# Substitutions in a minibinder against a Brevundimonas lipocalin-like protein

The target was a lipocalin-like domain-containing protein from an unclassified Brevundimonas.

Target sequence: MKPSFAVIAVLASLAVAPRADAQATGLTGGWVHTGTQQELVIRSSIQFRSYSMPGDFNMGGTFGAGSPSNTVISTTPTPTRVTREMALIVREDGRFSWITEKSYPESATCDVRVRQEKLGQVTMSGSSATFNITKGSERAGRSCNDEVSESDRSNQTETYRVTRSGSTLRISDGTVTWTFTRHQE

Starting binder sequence: MEYRFDVAGYTLVVEVERDGDVPLYSLVAFDEEGNVRARATTRSKDTSLSHLIEKVLRFLEFILR

Predicted complex (target, then binder):
Amino acid sequence: MKPSFAVIAVLASLAVAPRADAQATGLTGGWVHTGTQQELVIRSSIQFRSYSMPGDFNMGGTFGAGSPSNTVISTTPTPTRVTREMALIVREDGRFSWITEKSYPESATCDVRVRQEKLGQVTMSGSSATFNITKGSERAGRSCNDEVSESDRSNQTETYRVTRSGSTLRISDGTVTWTFTRHQE
Amino acid sequence: MEYRFDVAGYTLVVEVERDGDVPLYSLVAFDEEGNVRARATTRSKDTSLSHLIEKVLRFLEFILR
Repeated sequence: MKPSFAVIAVLASLAVAPRADAQATGLTGGWVHTGTQQELVIRSSIQFRSYSMPGDFNMGGTFGAGSPSNTVISTTPTPTRVTREMALIVREDGRFSWITEKSYPESATCDVRVRQEKLGQVTMSGSSATFNITKGSERAGRSCNDEVSESDRSNQTETYRVTRSGSTLRISDGTVTWTFTRHQE
Repeated sequence: MEYRFDVAGYTLVVEVERDGDVPLYSLVAFDEEGNVRARATTRSKDTSLSHLIEKVLRFLEFILR
């Protein structure tokens, strides 16, 4: 077998495919965002309902919160000024790294700081970008105590609408839009 | 001491350990399949029920984001 003709066909396919894919995605590169804007932050609270049925004791719930008829956990999206610093790197083959640091006031004396790190593969369909997170983590702390919270965000999928204009990339989840600029190294 | 809360499809387990000067709160959330969804730890001298509930609510906010 002579590999010379097979080599030419393979090279032609590789040359066309990489060039077309790089220009079609529009996400390739290093991107940074820093800003402060209103976002909806989930806040939760517990409510105790007055219950006058004789013989019933439901105050405080003897089992799991939100199960007893007189105890309700409520969640409310709350407009909050959130400061974000984000770095997104997308390689020509669609591998990405997305790091977010965000902070917001929880009370007059307590700020929450959250760091997210996400790695995986991004694909485009029109102006929709789907980030398939193969390895992800989230860590949160507070300025007012030593509390640390952690979660594994691996094997998650996130979809955003994206718009590119020169060195500017806009990414939106439908309620908030972040404007990224190309990082120059 | 150990407390359990079932909320929003998670089982939250809170353990309070008093083997030092300041109690250690350890929180773990399990999904419906029994996998760990999240963890949190903190130390606090406040061992009241209202403080425990606040830790649970703040942990739930982290999980539901």

All structures and binding effects here are model predictions, and experiments might show something different.

Trial 1. With binder Thr42 to Arg, the design was predicted to bind about as well as the parent sequence (the best so far, here the starting binder). Thr42, on the binder's fourth strand, had hydrogen-bonded to target Asp146 and rested against Glu147. Arginine kept the Glu147 contact, reached Asn145 and made a salt bridge with Asp146. A positive charge suits this acidic loop, but exchanging one polar interaction for another apparently gained little. The substitution was not kept.

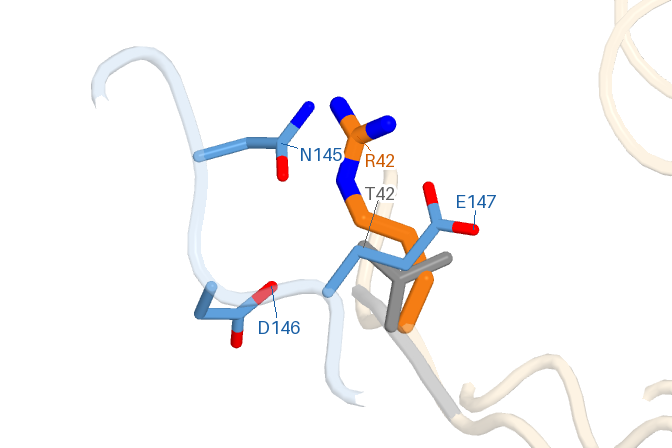
Binder Thr42 to Arg beside target Asn145, Asp146 and Glu147, with the old side chain in gray, the new one in orange and target residues in blue. Dashes in these pictures mark polar contacts in a single prediction; a bond that most other predictions lack is treated as absent in the text.

Trial 2. The binder variant Phe62 to Val was predicted to lower affinity. From the binder's helix, Phe62 had spread across target Glu138, Ala140, Ser149, Glu150 and Ser151. Valine retained only Ser149 from that patch, although its backbone hydrogen-bonded to target Arg153. Binder Arg37 also lost its hydrogen bond to target Ser151. The small, branched side chain probably could not cover the surface as the flat ring had, and Phe62 stayed.

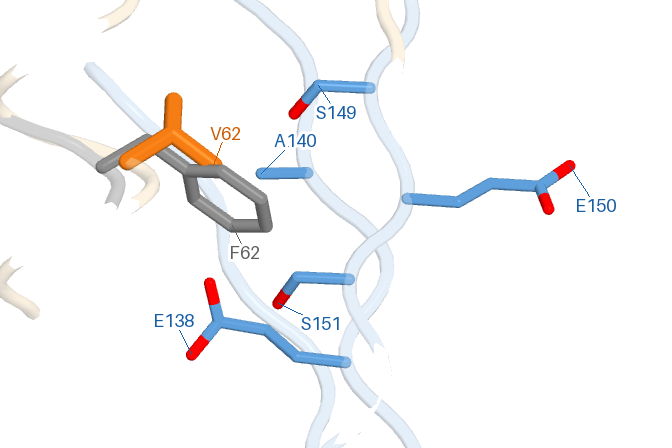
Binder Phe62 to Val with target Glu138, Ala140, Ser149, Glu150 and Ser151.

Trial 3. The computed outcome of binder Glu61 to Val was a large loss in engagement of the target. This helix glutamate had formed a salt bridge with target Arg43 and hydrogen bonds to both the side chain and backbone of target Ser44. The variant could not be placed reliably, so its contacts were unknown. A valine side chain offers neither charge nor hydrogen bonding, which likely explained the loss despite removing a possible repulsion from target Glu106. Glu61 was retained.

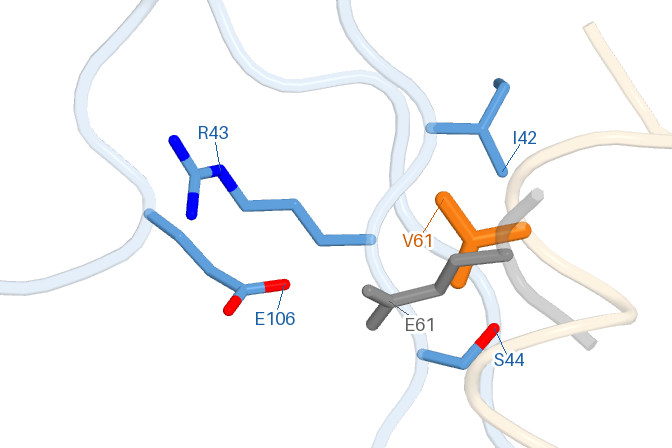
Binder Glu61 to Val with target Arg43, Ser44 and Glu106.

Trial 4. Binder Thr42 to Phe left predicted binding essentially as it was. The ring lay against target Glu147 but gave up the hydrogen bond to Asp146, while binder Asp6 and Ala8 picked up contacts with target Gly60 and Phe57. Threonine, arginine and phenylalanine had all touched Glu147 and fared similarly, suggesting a tolerant position where a polar link to Asp146 was optional. The parent sequence was unchanged.

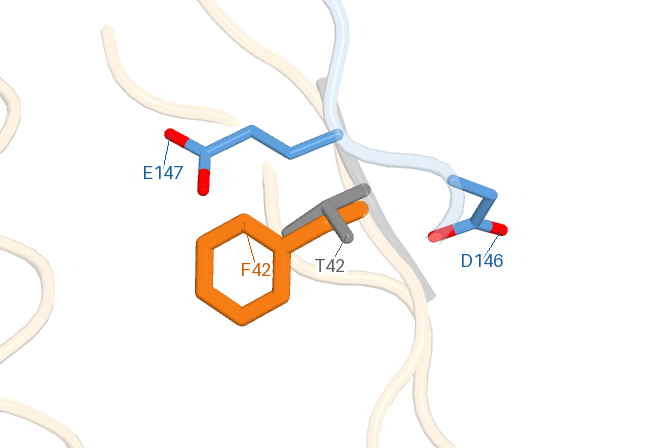
Binder Thr42 to Phe with target Asp146 and Glu147.

Trial 5. As for binder Leu57 to Phe, the design ended up with far weaker predicted binding. Leu57, in the helix, had nestled against target Ser44, Ser45, Ile46 and Ile73, with its backbone hydrogen-bonded to Ser44. Phenylalanine kept the other partners but lost Ser44 entirely. Binder Arg58 also lost its bond to the Ser44 backbone, gaining a salt bridge with target Glu106, and binder Ile53 came away from target Ile46. The bulkier ring may have kept the helix from seating closely. Leu57 stayed.

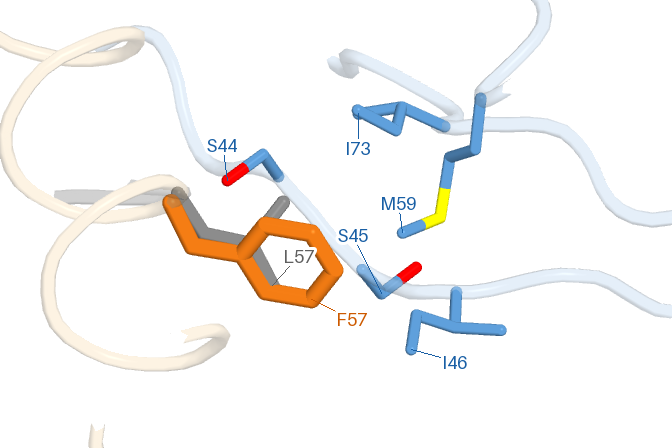
Binder Leu57 to Phe with target Ser44, Ser45, Ile46 and Ile73.

Trial 6. The binder variant Ala38 to Gln was modelled as strongly affinity-lowering. Ala38 sat against target Ser151, beside the stretch where the binder's fourth strand paired with the target backbone. No trustworthy arrangement of the complex emerged for the variant. A plausible reading was that the space accommodated a methyl group but not a long polar side chain. The substitution was dropped.

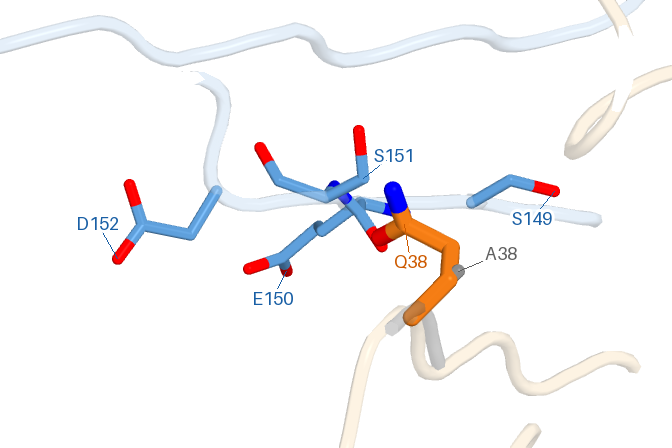
Binder Ala38 to Gln, overlaid on the parent sequence's pose, with target Ser149, Glu150, Ser151 and Asp152.

Trial 7. The predicted outcome of binder Leu57 to Ile was a large loss in binding. The binder shifted on the target, and isoleucine touched only target Ile46, giving up leucine's contacts with Ser44, Ser45 and Ile73. As with phenylalanine, binder Arg58 traded its bond to the target Ser44 backbone for a salt bridge with Glu106. Both replacements were hydrophobic and both disrupted the bonds to Ser44, so leucine's particular shape seemed to matter. It was retained.

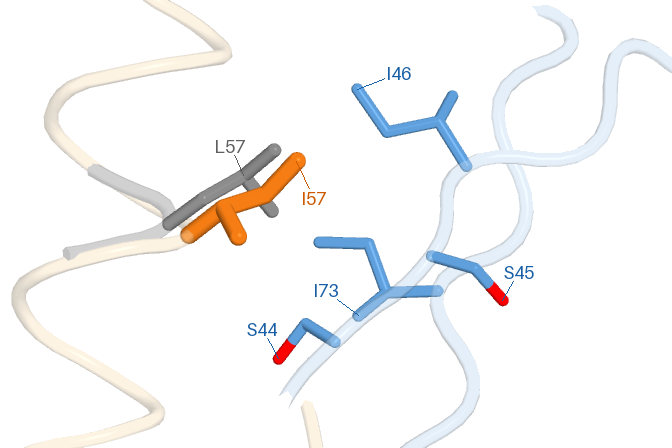
Binder Leu57 to Ile with target Ser44, Ser45, Ile46 and Ile73.

Trial 8. What binder Arg58 to Ile did to predicted binding was weaken it greatly. This helix arginine had hydrogen-bonded to the backbone of target Ser44 and lain against Glu106, though it also sat near the like charge of target Arg43. The variant's position on the target was too uncertain to interpret. Isoleucine removed that possible repulsion, but probably lacked the reach and polar tip needed here. Arg58 stayed.

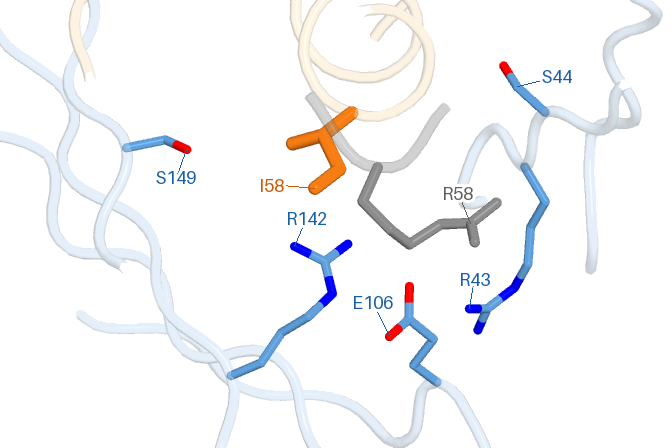
Binder Arg58 to Ile with target Arg43, Ser44, Glu106 and Arg142.

Trial 9. With binder Arg58 to Tyr, the design was expected to bind far worse. Again there was no dependable model of the complex. Tyrosine can donate a hydrogen bond, but its rigid, neutral ring is a poor mimic of arginine. Together with the isoleucine result, this suggested that a long, flexible, positive side chain best suited the space by target Ser44 and Glu106. The parent sequence was kept.

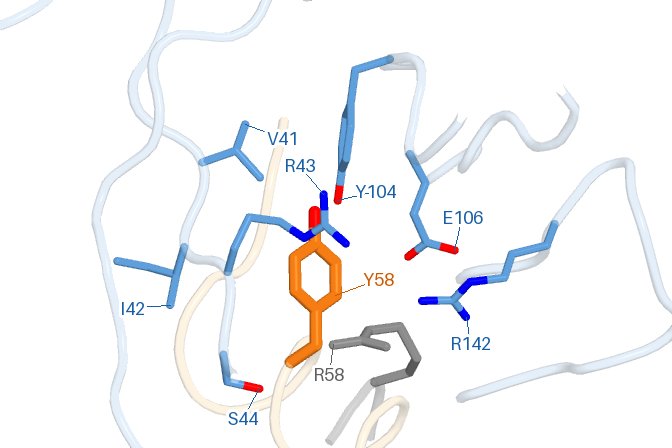
Binder Arg58 to Tyr, overlaid on the parent sequence's pose, with target Arg43, Ser44, Tyr104, Glu106 and Arg142.

Trial 10. The binder variant Arg39 to His was predicted to reduce affinity sharply. Arg39, on the fourth strand, had engaged target Glu150 through backbone-to-backbone hydrogen bonding, which histidine could in principle also provide. The variant nevertheless found no convincing placement, and the contacts did not explain why. Arg39 was retained.

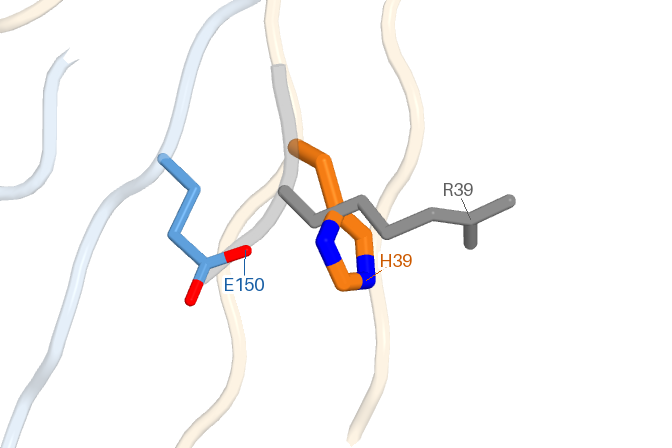
Binder Arg39 to His with target Glu150.

Trial 11. The computed outcome of binder Asp6 to Asn was no appreciable change in binding. Asp6, on the first strand, had only grazed target Gly64, Ala65 and Gly66, and asparagine similarly brushed Thr62. With so little contact, the negative charge appeared to matter little. The substitution was not carried forward.

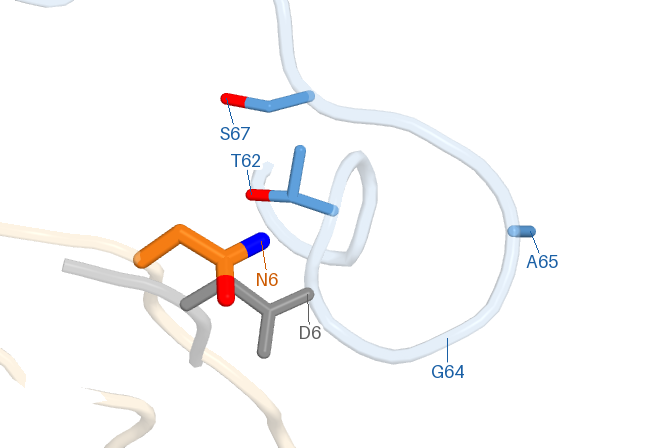
Binder Asp6 to Asn with target Thr62, Gly64, Ala65 and Ser67.

Trial 12. Binder Phe62 to Leu greatly weakened predicted binding. The ring's contacts with target Glu138, Ala140 and Ser149 through Ser151 could not be compared with leucine's, because the variant's placement was unreliable. Leucine is closer to phenylalanine in size than valine is, yet fared worse, so volume alone did not account for the results. The flat aromatic shape, absent from both, was the likelier requirement. Phe62 stayed.

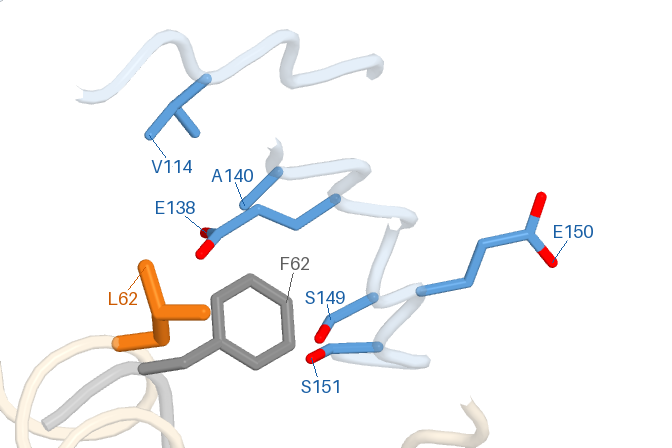
Binder Phe62 to Leu with target Glu138, Ala140, Ser149, Glu150 and Ser151.

Trial 13. As for binder Leu60 to Phe, the design ended up binding less well in the prediction. Leu60, in the helix, had only skimmed target Ile73, and the ring made fuller contact with it. However, binder Arg65 moved away from target Lys102, Val114 and Glu138, losing its salt bridge with the last. The added bulk may have disturbed the end of the helix, offsetting the local gain. Leu60 was retained.

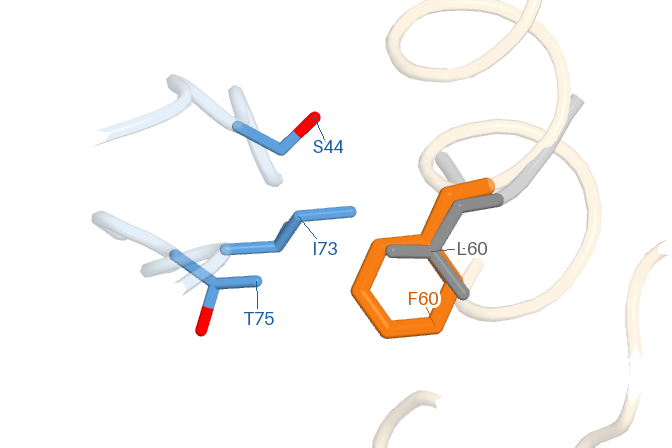
Binder Leu60 to Phe with target Ser44, Ile73 and Thr75.

Trial 14. The binder variant Arg65 to His was predicted to enhance affinity. Arg65, the last residue, just beyond the helix, had touched target Val114 and formed a salt bridge with Glu138, but sat close to the positive Lys102. Histidine made only glancing contact with Lys102 and Glu138. A shorter, mostly neutral side chain may have relieved repulsion from Lys102 by enough to outweigh the lost salt bridge. This variant became the parent sequence.

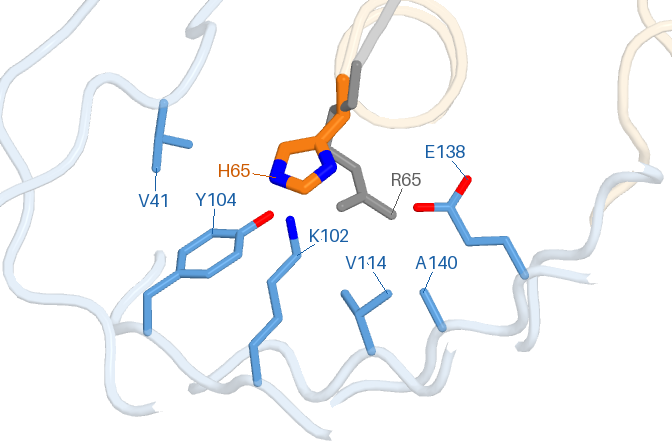
Binder Arg65 to His with target Lys102, Val114 and Glu138.

Trial 15. The predicted outcome of binder Ala40 to Ser, made alongside the retained His65, was an improvement in binding. Ala40, on the fourth strand, had simply rested against target Ser149. Serine kept that contact and added hydrogen bonds to Ser149 and the backbone of target Val148. Elsewhere, binder Phe5, Asp6 and Ala8 gained contacts with target Met59, Gly60 and Phe57 respectively, while binder Arg58 left target Glu106. Similar first-strand contacts had appeared in trials 1 and 4 without benefit, so the small hydroxyl reinforcing the strand pairing was the likelier cause. This variant became the parent sequence.

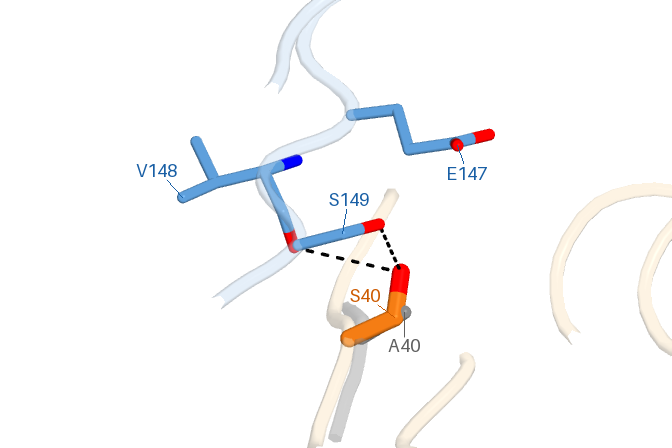
Binder Ala40 to Ser with target Glu147, Val148 and Ser149.

Trial 16. Binder Phe62 to Leu, now in the parent sequence carrying Ser40 and His65, again weakened predicted binding greatly. Of the ring's target partners, leucine kept only Ala140. Binder Ser40 lost its bond to the target Val148 backbone, and binder Lys55 lost its salt bridge with target Glu147. New contacts from binder Arg37 to target Asp152 and binder Ala38 to target Ser151 evidently did not compensate. The ring thus seemed to support neighboring interactions as well as its own, and it was kept.

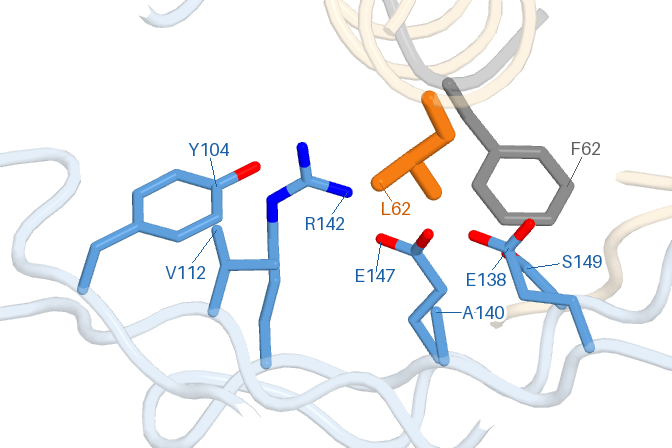
Binder Phe62 to Leu with target Glu138, Ala140, Glu147 and Ser149.

The best design overall came from trial 15 and carried Arg65 to His and Ala40 to Ser. It was predicted to bind far better than the starting binder, with a confidently modelled interface. In that model, binder His65 hydrogen-bonded to target Glu138, and binder Phe5, Leu49, Leu52 and Ile53 gathered around target Phe63.

Final binder sequence: MEYRFDVAGYTLVVEVERDGDVPLYSLVAFDEEGNVRARSTTRSKDTSLSHLIEKVLRFLEFILH

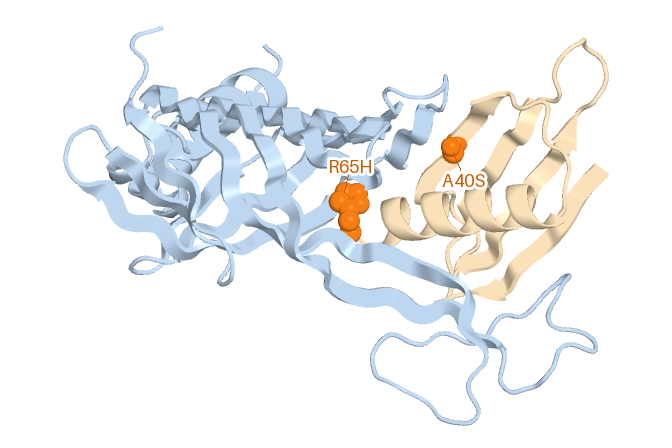
The final complex, with the target in pale blue, the binder in pale orange and the substituted side chains, Ser40 and His65, as orange spheres.

For this target, the predictions favored a binder strand paired with target Val148 through Glu150, and a helix seated closely against target Ser44. On the strand, they favored a small residue at binder position 38, arginine at 39 and serine's small hydroxyl at 40. On the helix, they favored leucine at 57 against target Ile46 and Ile73, arginine at 58 reaching the Ser44 backbone, glutamate at 61 for target Arg43 and Ser44, and phenylalanine at 62 across target Glu138, Ala140 and Ser149 through Ser151. At binder position 65, near target Lys102, histidine was preferred to arginine, while positions 6 and 42 tolerated the substitutions tried. The predictions argued against extra bulk at binder positions 38 and 60, reshaping Leu57, removing the charged side chains at 39, 58 or 61, and replacing the Phe62 ring with an aliphatic side chain.